Tuning a nanobody against an XRE family transcriptional regulator

The target is an XRE family transcriptional regulator from Bacteroidales, or possibly one domain of it: MNSEKDYPADTKKLRDYMFNLRYCEYNTTRKLLVEACMVPGYTFNNWLSGTARIPELAKQKINEVTGKQIF

The starting binder is a 126-residue nanobody: QVQLVESGGGPVEAGGSLRLSCAASGRTDNILFMAWFRQAPGKEREFLSVLNLYNGGTSIADSVKGRFTMSRDPAKITVYLQMNGLKPEDTAVYYCAAKDIFGEVDPDDPSSYGDWGQGTQVTVSS

Predicted structure:
């Protein structure tokens, strides 16, 4: 289960992945993740800014669709 | 909520150099990209360069590649445009712009940037 001690680290992990993408991949990747996690764009924004916790199921889905161990 | 202040413009002879600066202030914690554009009279704004504030990476437009270089001051939210080998066709108002971490990105498109400076005039005489 997701825990409070993982919250800031999860924000950093998502930022490290997203903000190091090539410019040509960013929009496609963002759209893929928003759709796969079934959340509004503003929720994804809140994950990137750290104002909302990333749910455990969303972390699982992000790892699955990217094929990477981001979380 | 973000203020951008350009400086360093002015007149210069062809072949000369200028260094433009853009300092960001205000709510800068969510800025992801800073970019330089220019606009010559009667033309649309032209993308010149973008810098990723997260990792320091840059991209530069083919039209100025080899002559212009973008960089940053890591201690501040300040970016620079070093312009060498200036030509009369470089005469334009040069703008600094900032894009936050939210939404989609299109670095070449001025509409992707939510914050803009007032611009600084560069005039290259022959």
């Amino acid at each position: 289960m997701n825990s409070e001690k993982d919250y800031p680290a999860d924000t950093k992990k998502l930022r490290d992945y997203m903000f190091n993408l090539r410019y040509c991949e960013y929009n496609t990747t963002r759209k893929l993740l928003v759709e796969a996690c079934m959340v509004p764009g503003y929720t994804f924004n809140n994950w990137l800014s750290g104002t909302a916790r990333i749910p455990e199921l969303a972390k699982q889905k992000i790892n699955e669709v990217t094929g990477k161990q981001i979380f | 909520q973000v203020q951008l202040v350009e400086s360093g413009g002015g007149p210069v002879e062809a072949g000369g150099s200028l260094r433009l600066s853009c300092a960001a202030s205000g709510r800068t914690d969510n800025i992801l990209f800073m970019a330089w554009f220019r606009q010559a009279p009667g033309k649309e704004r032209e993308f010149l360069s973008v810098l990723n504030l997260y990792n320091g990476g840059t991209s530069i437009a083919d039209s100025v590649k080899g002559r212009f270089t973008m960089s940053r001051d890591p201690a501040k939210i300040t970016v620079y445009l070093q312009m060498n080998g200036l030509k009369p066709e470089d005469t334009a108002v040069y703008y600094c712009a900032a894009k936050d971490i939210f939404g989609e990105v299109d670095p070449d498109d001025p509409s992707s940037y939510g914050d803009w400076g007032q611009g600084t005039q560069v005039t290259v005489s022959s």

The site is mostly helical. In the starting model, the binder's CDR1 and CDR2 loops gather around the target's Phe19 and Tyr23, while CDR3 also reaches the target's Tyr26, Asn27, Asn45, Leu48 and Ser49. Residues are numbered sequentially along each chain, with no antibody numbering scheme. Every structure and outcome here comes from computation, and none from an experiment.

1. Does Tyr54Phe/Ile101Thr/Phe102Trp disrupt the binder's association with the target? Yes, predicted association is severely disrupted. Phenylalanine at 54 lacks the hydroxyl for a hydrogen bond to target Asp16, threonine puts a polar group where Ile101 meets target Phe19 and Leu48, and tryptophan adds bulk beside target Asn45. Any of these could matter, but the variant has no reliable modelled pose to check.

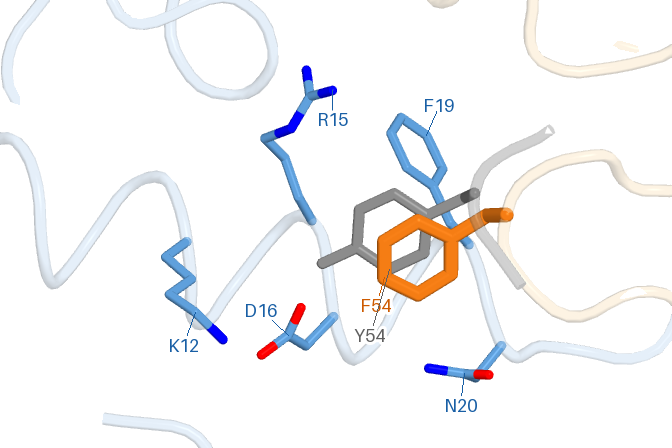
Tyr54Phe near target Arg15, Asp16 and Phe19, with the old side chain in gray, the new one in orange and target residues in blue. Dashes in these pictures mark polar contacts in a single prediction; the discussion ignores those that don't recur across predictions.

2. Would swapping the starting design for the Tyr54Leu/Ile101Trp variant improve our hit? No, the prediction is a major setback. Leucine cannot reproduce the tyrosine's hydrogen bond to target Asp16, and tryptophan may be too large for the space by target Phe19 and Leu48. The binder cannot be placed with confidence, so both ideas remain guesses.

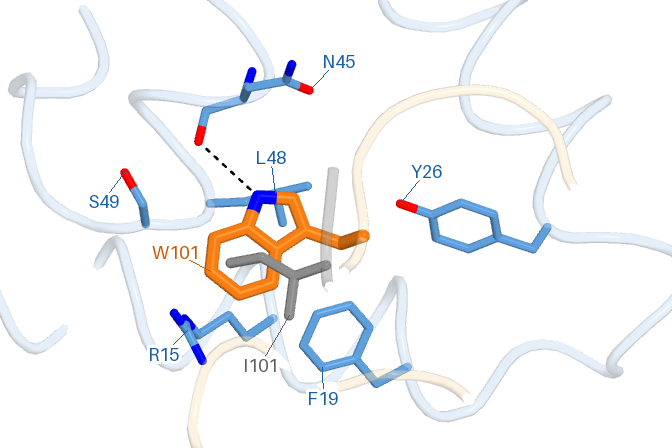
Ile101Trp among target Phe19, Tyr26, Leu48 and Ser49.

3. Does Gly103Glu make the association less stable? Yes, it is predicted to become far less stable. The glycine's backbone hydrogen-bonds to target Asn45, and a charged side chain here may crowd the interface or restrict the loop's shape. No trustworthy pose emerges to show which, and the starting design stays.

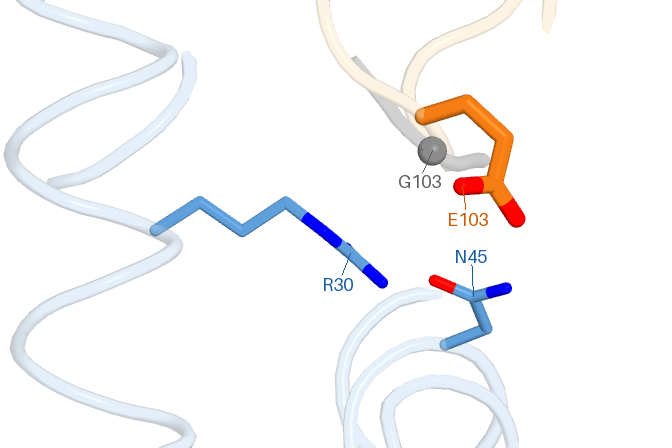
Gly103Glu beside target Arg30 and Asn45.

4. Should we expect Leu32Tyr/Val105Phe to boost binding? Yes, a boost is predicted. Leu32 simply rests on target Phe19, whereas tyrosine also reaches Tyr26 and hydrogen-bonds to the target backbone at Met18 and Leu21. Phe105 keeps the backbone bond to target Asn27 and trades packing on Tyr26 for Tyr23. The binder shifts, and its Asp29 gains bonds to target Tyr7 and Arg15. Both mutations carry forward, with their separate contributions unresolved.

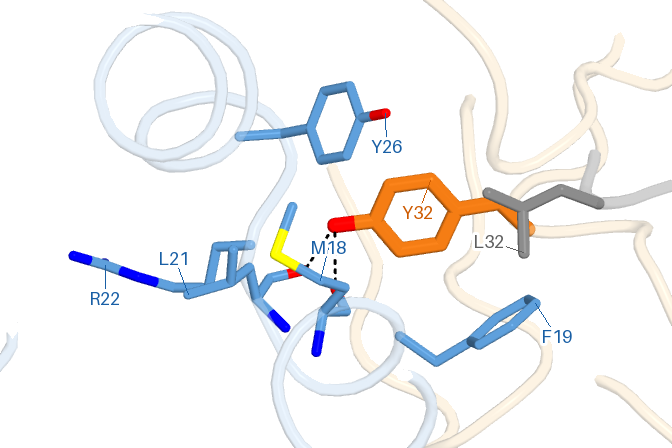
Leu32Tyr with target Met18, Phe19, Leu21 and Tyr26.

5. Does the Tyr32Ala variant bind less or more avidly than the best design so far? Much less avidly, by prediction. Alanine still touches target Phe19 but gives up Tyr26 and the bonds to the target backbone. The pose moves, and binder Asp29 loses its new bonds too. This lone mutation suggests that the side chain at 32 helps seat the whole binder.

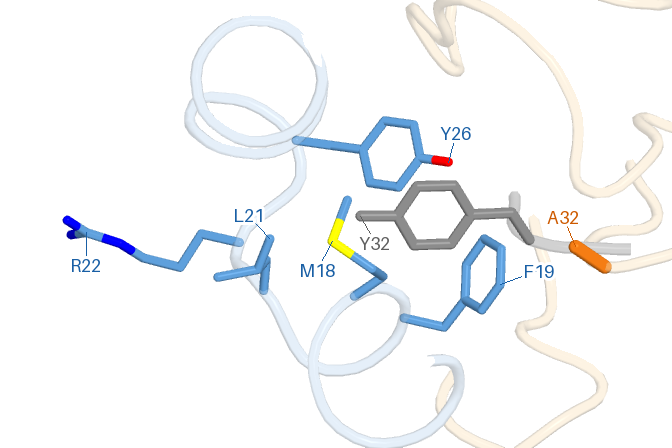
Tyr32Ala with target Met18, Phe19, Leu21 and Tyr26.

6. Does Tyr32Val/Asn55His/Ile101Val disrupt association? Yes, modelled association suffers badly. Val32 retains only target Phe19, and His55 leans on target Asn20 without the asparagine's hydrogen bonds. In the shifted pose, Val101 picks up target Ser49 but loses Met18 and Tyr26. The losses at 32 resemble those of the previous round, although all three mutations may contribute.

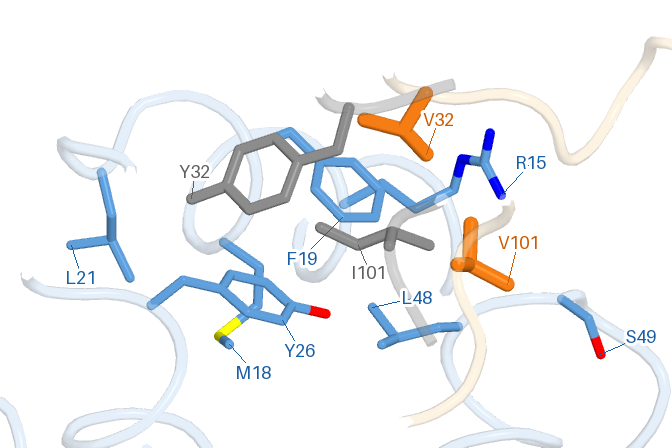
Ile101Val and Tyr32Val near target Met18, Phe19, Tyr26 and Leu48.

7. Would swapping the best design so far for the Tyr32His variant improve our hit? Yes, it is a predicted improvement. Histidine keeps a ring against target Phe19 and Tyr26, and hydrogen-bonds to the backbone of Phe19 in place of Met18 and Leu21. A polar ring seems to suit this spot, but the contacts do not explain the gain: binder Gly103 loses a bond to target Tyr26, and binder Arg27 approaches the similarly charged target Lys5. His32 carries forward.

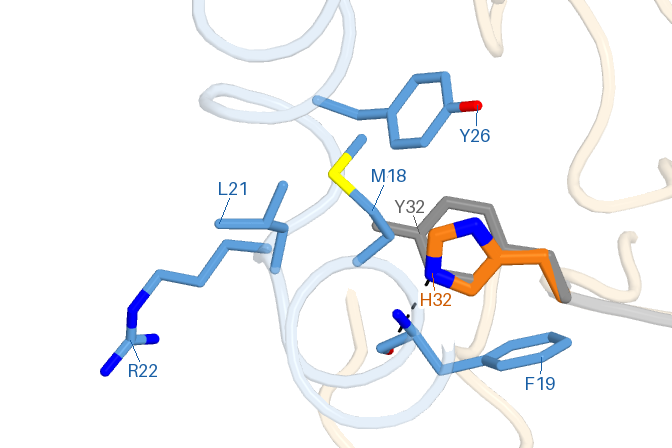
Tyr32His with target Met18, Phe19, Leu21 and Tyr26.

8. Does Asp29Tyr/Leu53Glu/Glu104Gln make the association less stable? Yes, computed stability falls sharply. Tyr29 keeps the backbone bond to target Arg15 but loses the aspartate's bond to target Tyr7, and binder Ile101 slips off target Tyr26. Position 53 has no lasting contact either way, and 104 stays against target Asn27. That makes Asp29Tyr the visible suspect, though the rearranged charges could also matter.

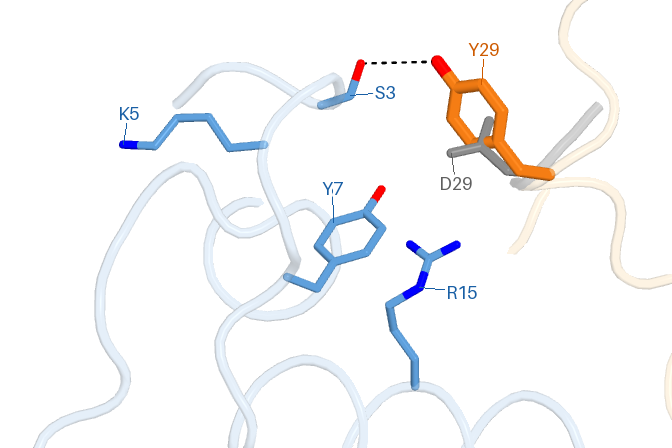
Asp29Tyr near target Lys5, Tyr7 and Arg15.

9. Should we expect His32Tyr/Val50Leu/Asn52Gln to boost binding? Yes, the prediction is stronger binding. Asn52 bonds to the target backbone at Phe19 and Leu21, while the longer glutamine bonds at Leu21 and Tyr23 and lies against Arg22 and Tyr23. Leu50 stays on target Tyr23, and Tyr32 now spans target Phe19, Tyr23 and Tyr26 while bonding to the Leu21 backbone. Since histidine beat tyrosine in round 7, the gain probably depends on the CDR2 changes. All three mutations are kept.

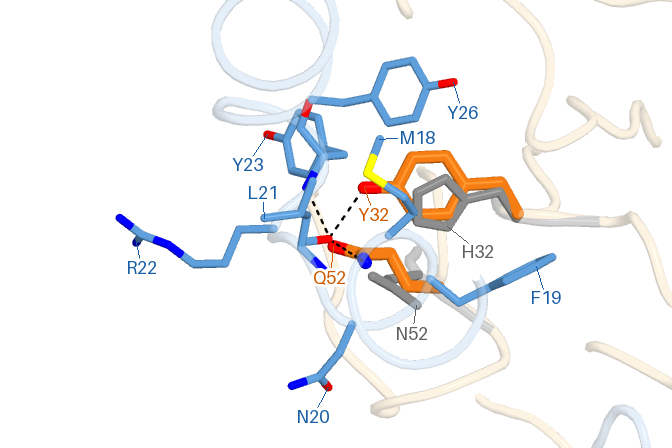
His32Tyr and Asn52Gln along target Phe19, Leu21, Arg22, Tyr23 and Tyr26.

10. Does the Tyr32Phe/Phe102Asn/Gly103Glu variant bind less or more avidly than the best design so far? Far less avidly, in the model. Phe32 keeps the aromatic packing but has no hydroxyl for the backbone of target Leu21. Asn102 lets go of target Leu48 and Ser49, and Glu103 loses the backbone bond to target Tyr26. New hydrogen bonds to target Arg30 and Asn45 apparently fail to compensate.

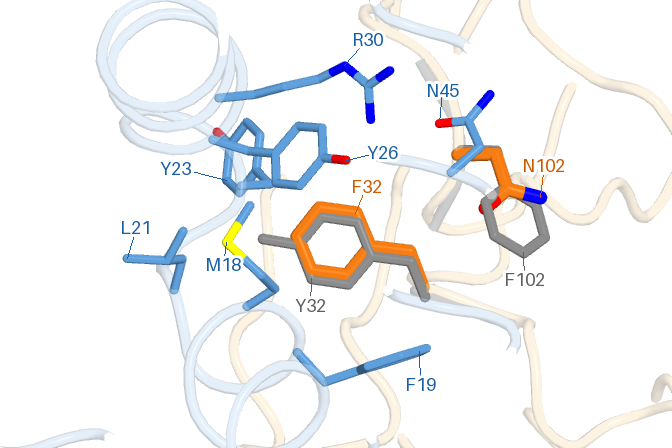
Tyr32Phe and Phe102Asn with target Phe19, Leu21, Tyr26, Arg30 and Asn45.

11. Does Tyr32Val/Gln52Asn disrupt association? Yes, a large disruption is predicted. Valine reaches only target Phe19, and asparagine bonds to that residue's backbone, giving up the glutamine's hold on target Leu21 through Tyr23. The binder shifts and its Asp29 parts from target Tyr7. Both replacements are shorter, so lost reach is a plausible cause.

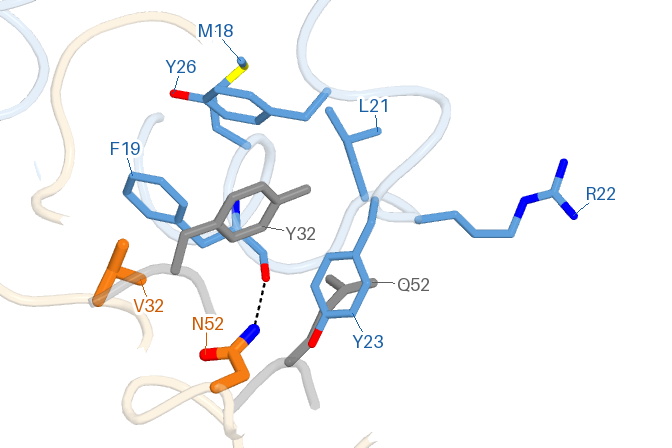
Tyr32Val and Gln52Asn with target Phe19, Leu21, Arg22 and Tyr23.

12. Would moving to the Leu50Tyr/Phe102Asn variant improve our hit? No, it is a large computed setback. Tyr50 still meets target Tyr23, but binder Tyr32 and Gln52 stop packing against that ring, as if the bulkier neighbor displaced them. Asn102 holds target Asn45 while losing Leu48 and Ser49. Packing thins in separate places, so neither mutation can take all the blame.

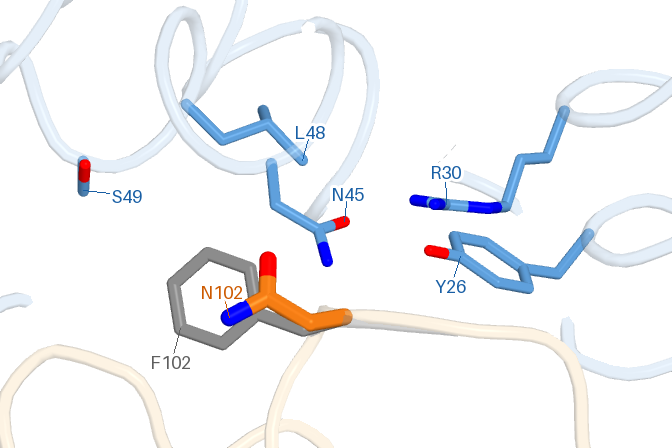
Phe102Asn near target Asn45, Leu48 and Ser49.

13. Does Leu50Tyr/Gly103Tyr make the association less stable? Yes, predicted stability drops. Tyr103 packs and hydrogen-bonds with target Asn45 but forfeits the glycine's backbone bond to target Tyr26. With Tyr50 on target Tyr23, binder Tyr32, Phe33 and Gln52 all lose their packing there. The repeat of this pattern supports the idea that tyrosine is too bulky at 50.

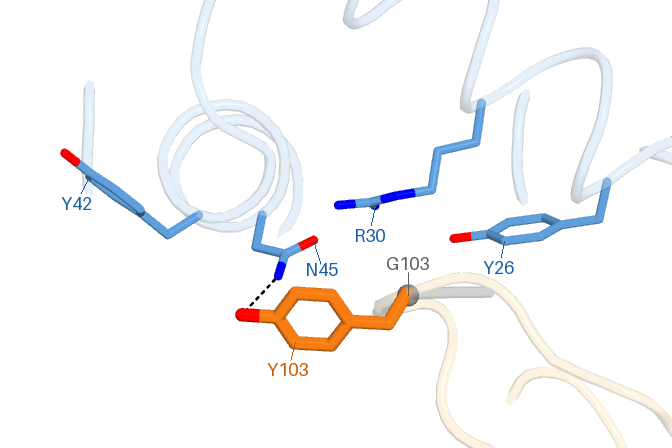
Gly103Tyr among target Tyr26, Arg30, Tyr42 and Asn45.

14. Should we expect Gly103Ser/Phe105Arg to boost binding? No, expect a decline. Phe105 lies against target Tyr23 and Tyr26 and bonds through its backbone to Asn27, whereas arginine only grazes Asn27. Ser103 loses the backbone bond to target Tyr26, and binder Glu104 comes off target Asn27. This stretch of CDR3 seems to loosen, perhaps because a flexible, charged chain is a poor substitute for the ring.

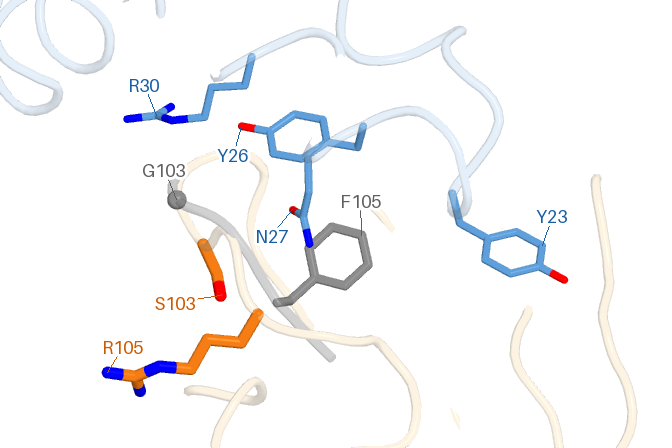
Phe105Arg and Gly103Ser beside target Tyr23, Tyr26 and Asn27.

15. Does the Ser59Lys variant bind less or more avidly than the best design so far? About equally avidly, by prediction. Lysine stays against target Tyr23 without the serine's hydrogen bond. Binder Phe33 also leaves that ring, and binder Tyr54 loses its bond to target Asp16, so these contacts appear dispensable here. With nothing gained, Ser59 stays.

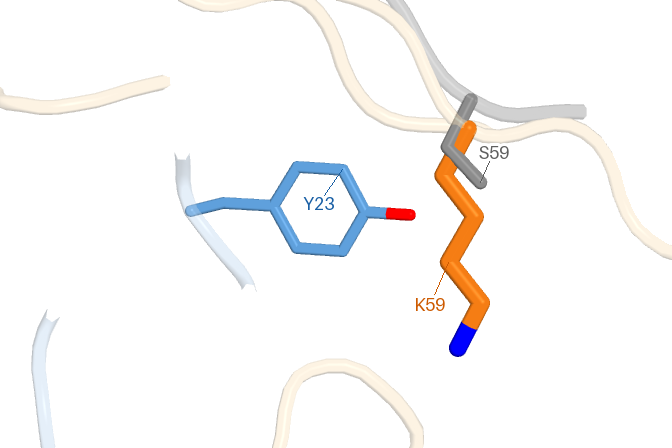
Ser59Lys next to target Tyr23.

16. Does Ile31Gly/Ile101His/Phe102Leu disrupt association? Yes, heavily, according to the prediction. Ile101 nestles among target Met18, Phe19, Tyr26 and Leu48, but the more polar histidine packs only against Phe19, though its backbone bond survives. Leu102 loses target Ser49. Position 31 makes little contact in either form, yet glycine may loosen CDR1, which would fit binder Asp29 and Asn30 losing their bonds to target Arg15.

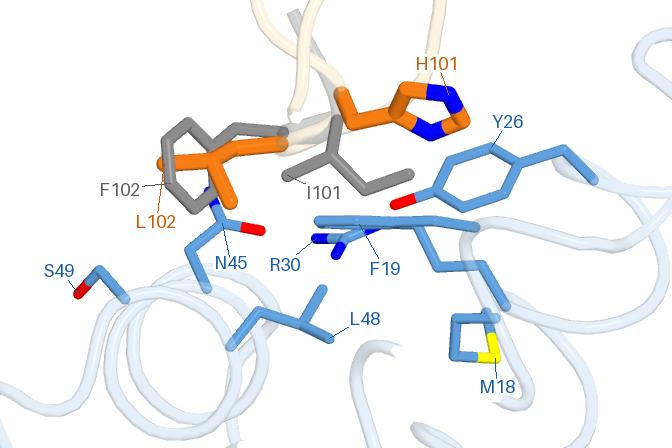
Phe102Leu and Ile101His with target Met18, Phe19, Tyr26, Leu48 and Ser49.

17. Would adopting Ile31Asn/Ile101Ser/Phe105Tyr improve our hit? No, the model shows a steep setback. Tyr105 preserves the phenylalanine's contacts and Asn31 gains packing on target Arg15 and Phe19, but Ser101 retains only Phe19. The pose shifts, making some new CDR2 contacts while breaking CDR1's bonds to target Tyr7 and Arg15. A small polar residue in the hydrophobic spot at 101 is the likeliest cause, though it is not tested alone.

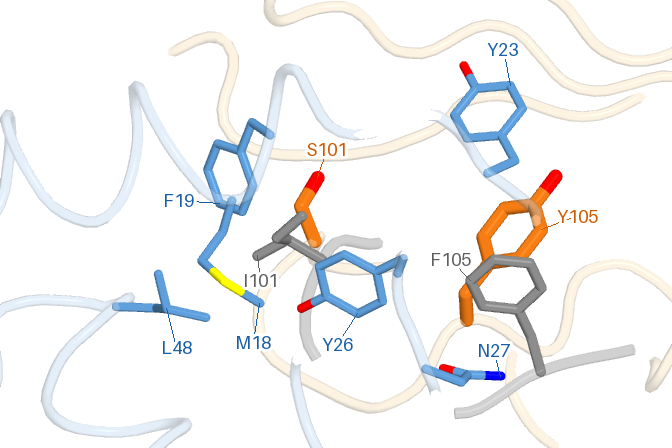
Ile101Ser and Phe105Tyr with target Phe19, Tyr23, Tyr26 and Leu48.

18. Does Tyr54Leu/Ser59Gly make the association less stable? No, predicted stability is about the same. Leu54 loses target Asp16 but still covers Phe19 and Asn20, while Gly59 all but leaves target Tyr23. As in round 15, the hydrogen bonds at these positions look optional. This also hints that Ile101Trp is the larger problem in round 2, although that design differs elsewhere. Neither mutation is kept.

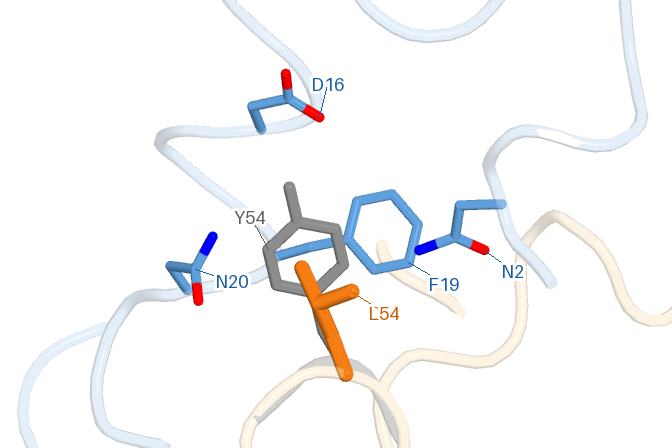
Tyr54Leu near target Asp16, Phe19 and Asn20.

19. Should we expect Tyr32Leu to boost binding? No, expect a sharp decline. Leucine, the starting residue, touches target Phe19 and Tyr26 but misses Tyr23 and has no hydroxyl for the Leu21 backbone. Binder Gln52 also loses its packing on target Arg22 and Tyr23. Hydrophobic bulk alone seems insufficient at 32, and the residues at 32 and 52 may support each other.

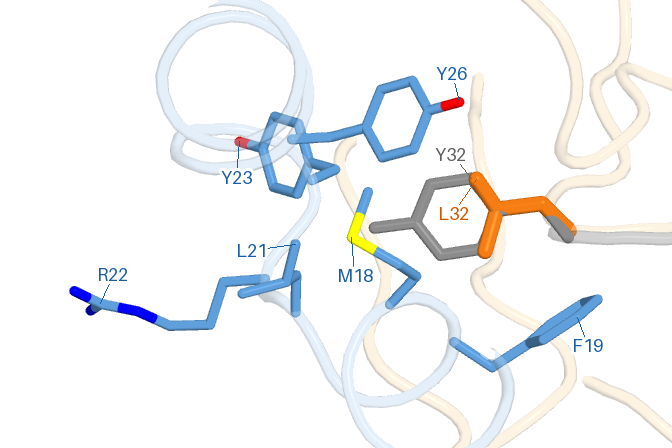
Tyr32Leu with target Phe19, Leu21, Tyr23 and Tyr26.

The best design overall comes from round 9. It differs from the start by Leu32Tyr/Val50Leu/Asn52Gln/Val105Phe, has a confidently modelled interface, and is predicted to bind far better.

Its sequence is: QVQLVESGGGPVEAGGSLRLSCAASGRTDNIYFMAWFRQAPGKEREFLSLLQLYNGGTSIADSVKGRFTMSRDPAKITVYLQMNGLKPEDTAVYYCAAKDIFGEFDPDDPSSYGDWGQGTQVTVSS

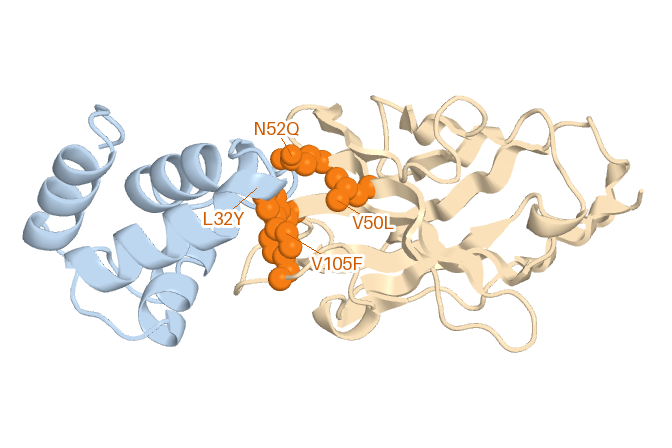
The whole final complex, with the target in pale blue, the binder in pale orange and the side chains that differ from the start as orange spheres.

So what does this target want? The predictions favor a binder that covers the target's aromatic Phe19, Tyr23 and Tyr26 while hydrogen-bonding to the backbone nearby. The clearest preference is at binder position 32, for a ring that can also hydrogen-bond. Histidine wins one direct comparison, tyrosine serves in the best design, and alanine and leucine fare much worse than tyrosine.

The other preferences rest mostly on combined mutations. In the binder, the predictions favor glutamine at 52 to reach the target backbone, leucine at 50 and phenylalanine at 105 against target Tyr23, and aspartate at 29 for target Tyr7. They also favor keeping hydrophobic Ile101 and Phe102 over target Leu48, followed by glycine at 103. Binder positions 54 and 59 have room to vary. The changes to avoid, on this evidence, are small or purely hydrophobic residues at 32, tyrosine at 50, polar or differently sized replacements at 101 and 102, added side chains at 103, and arginine at 105.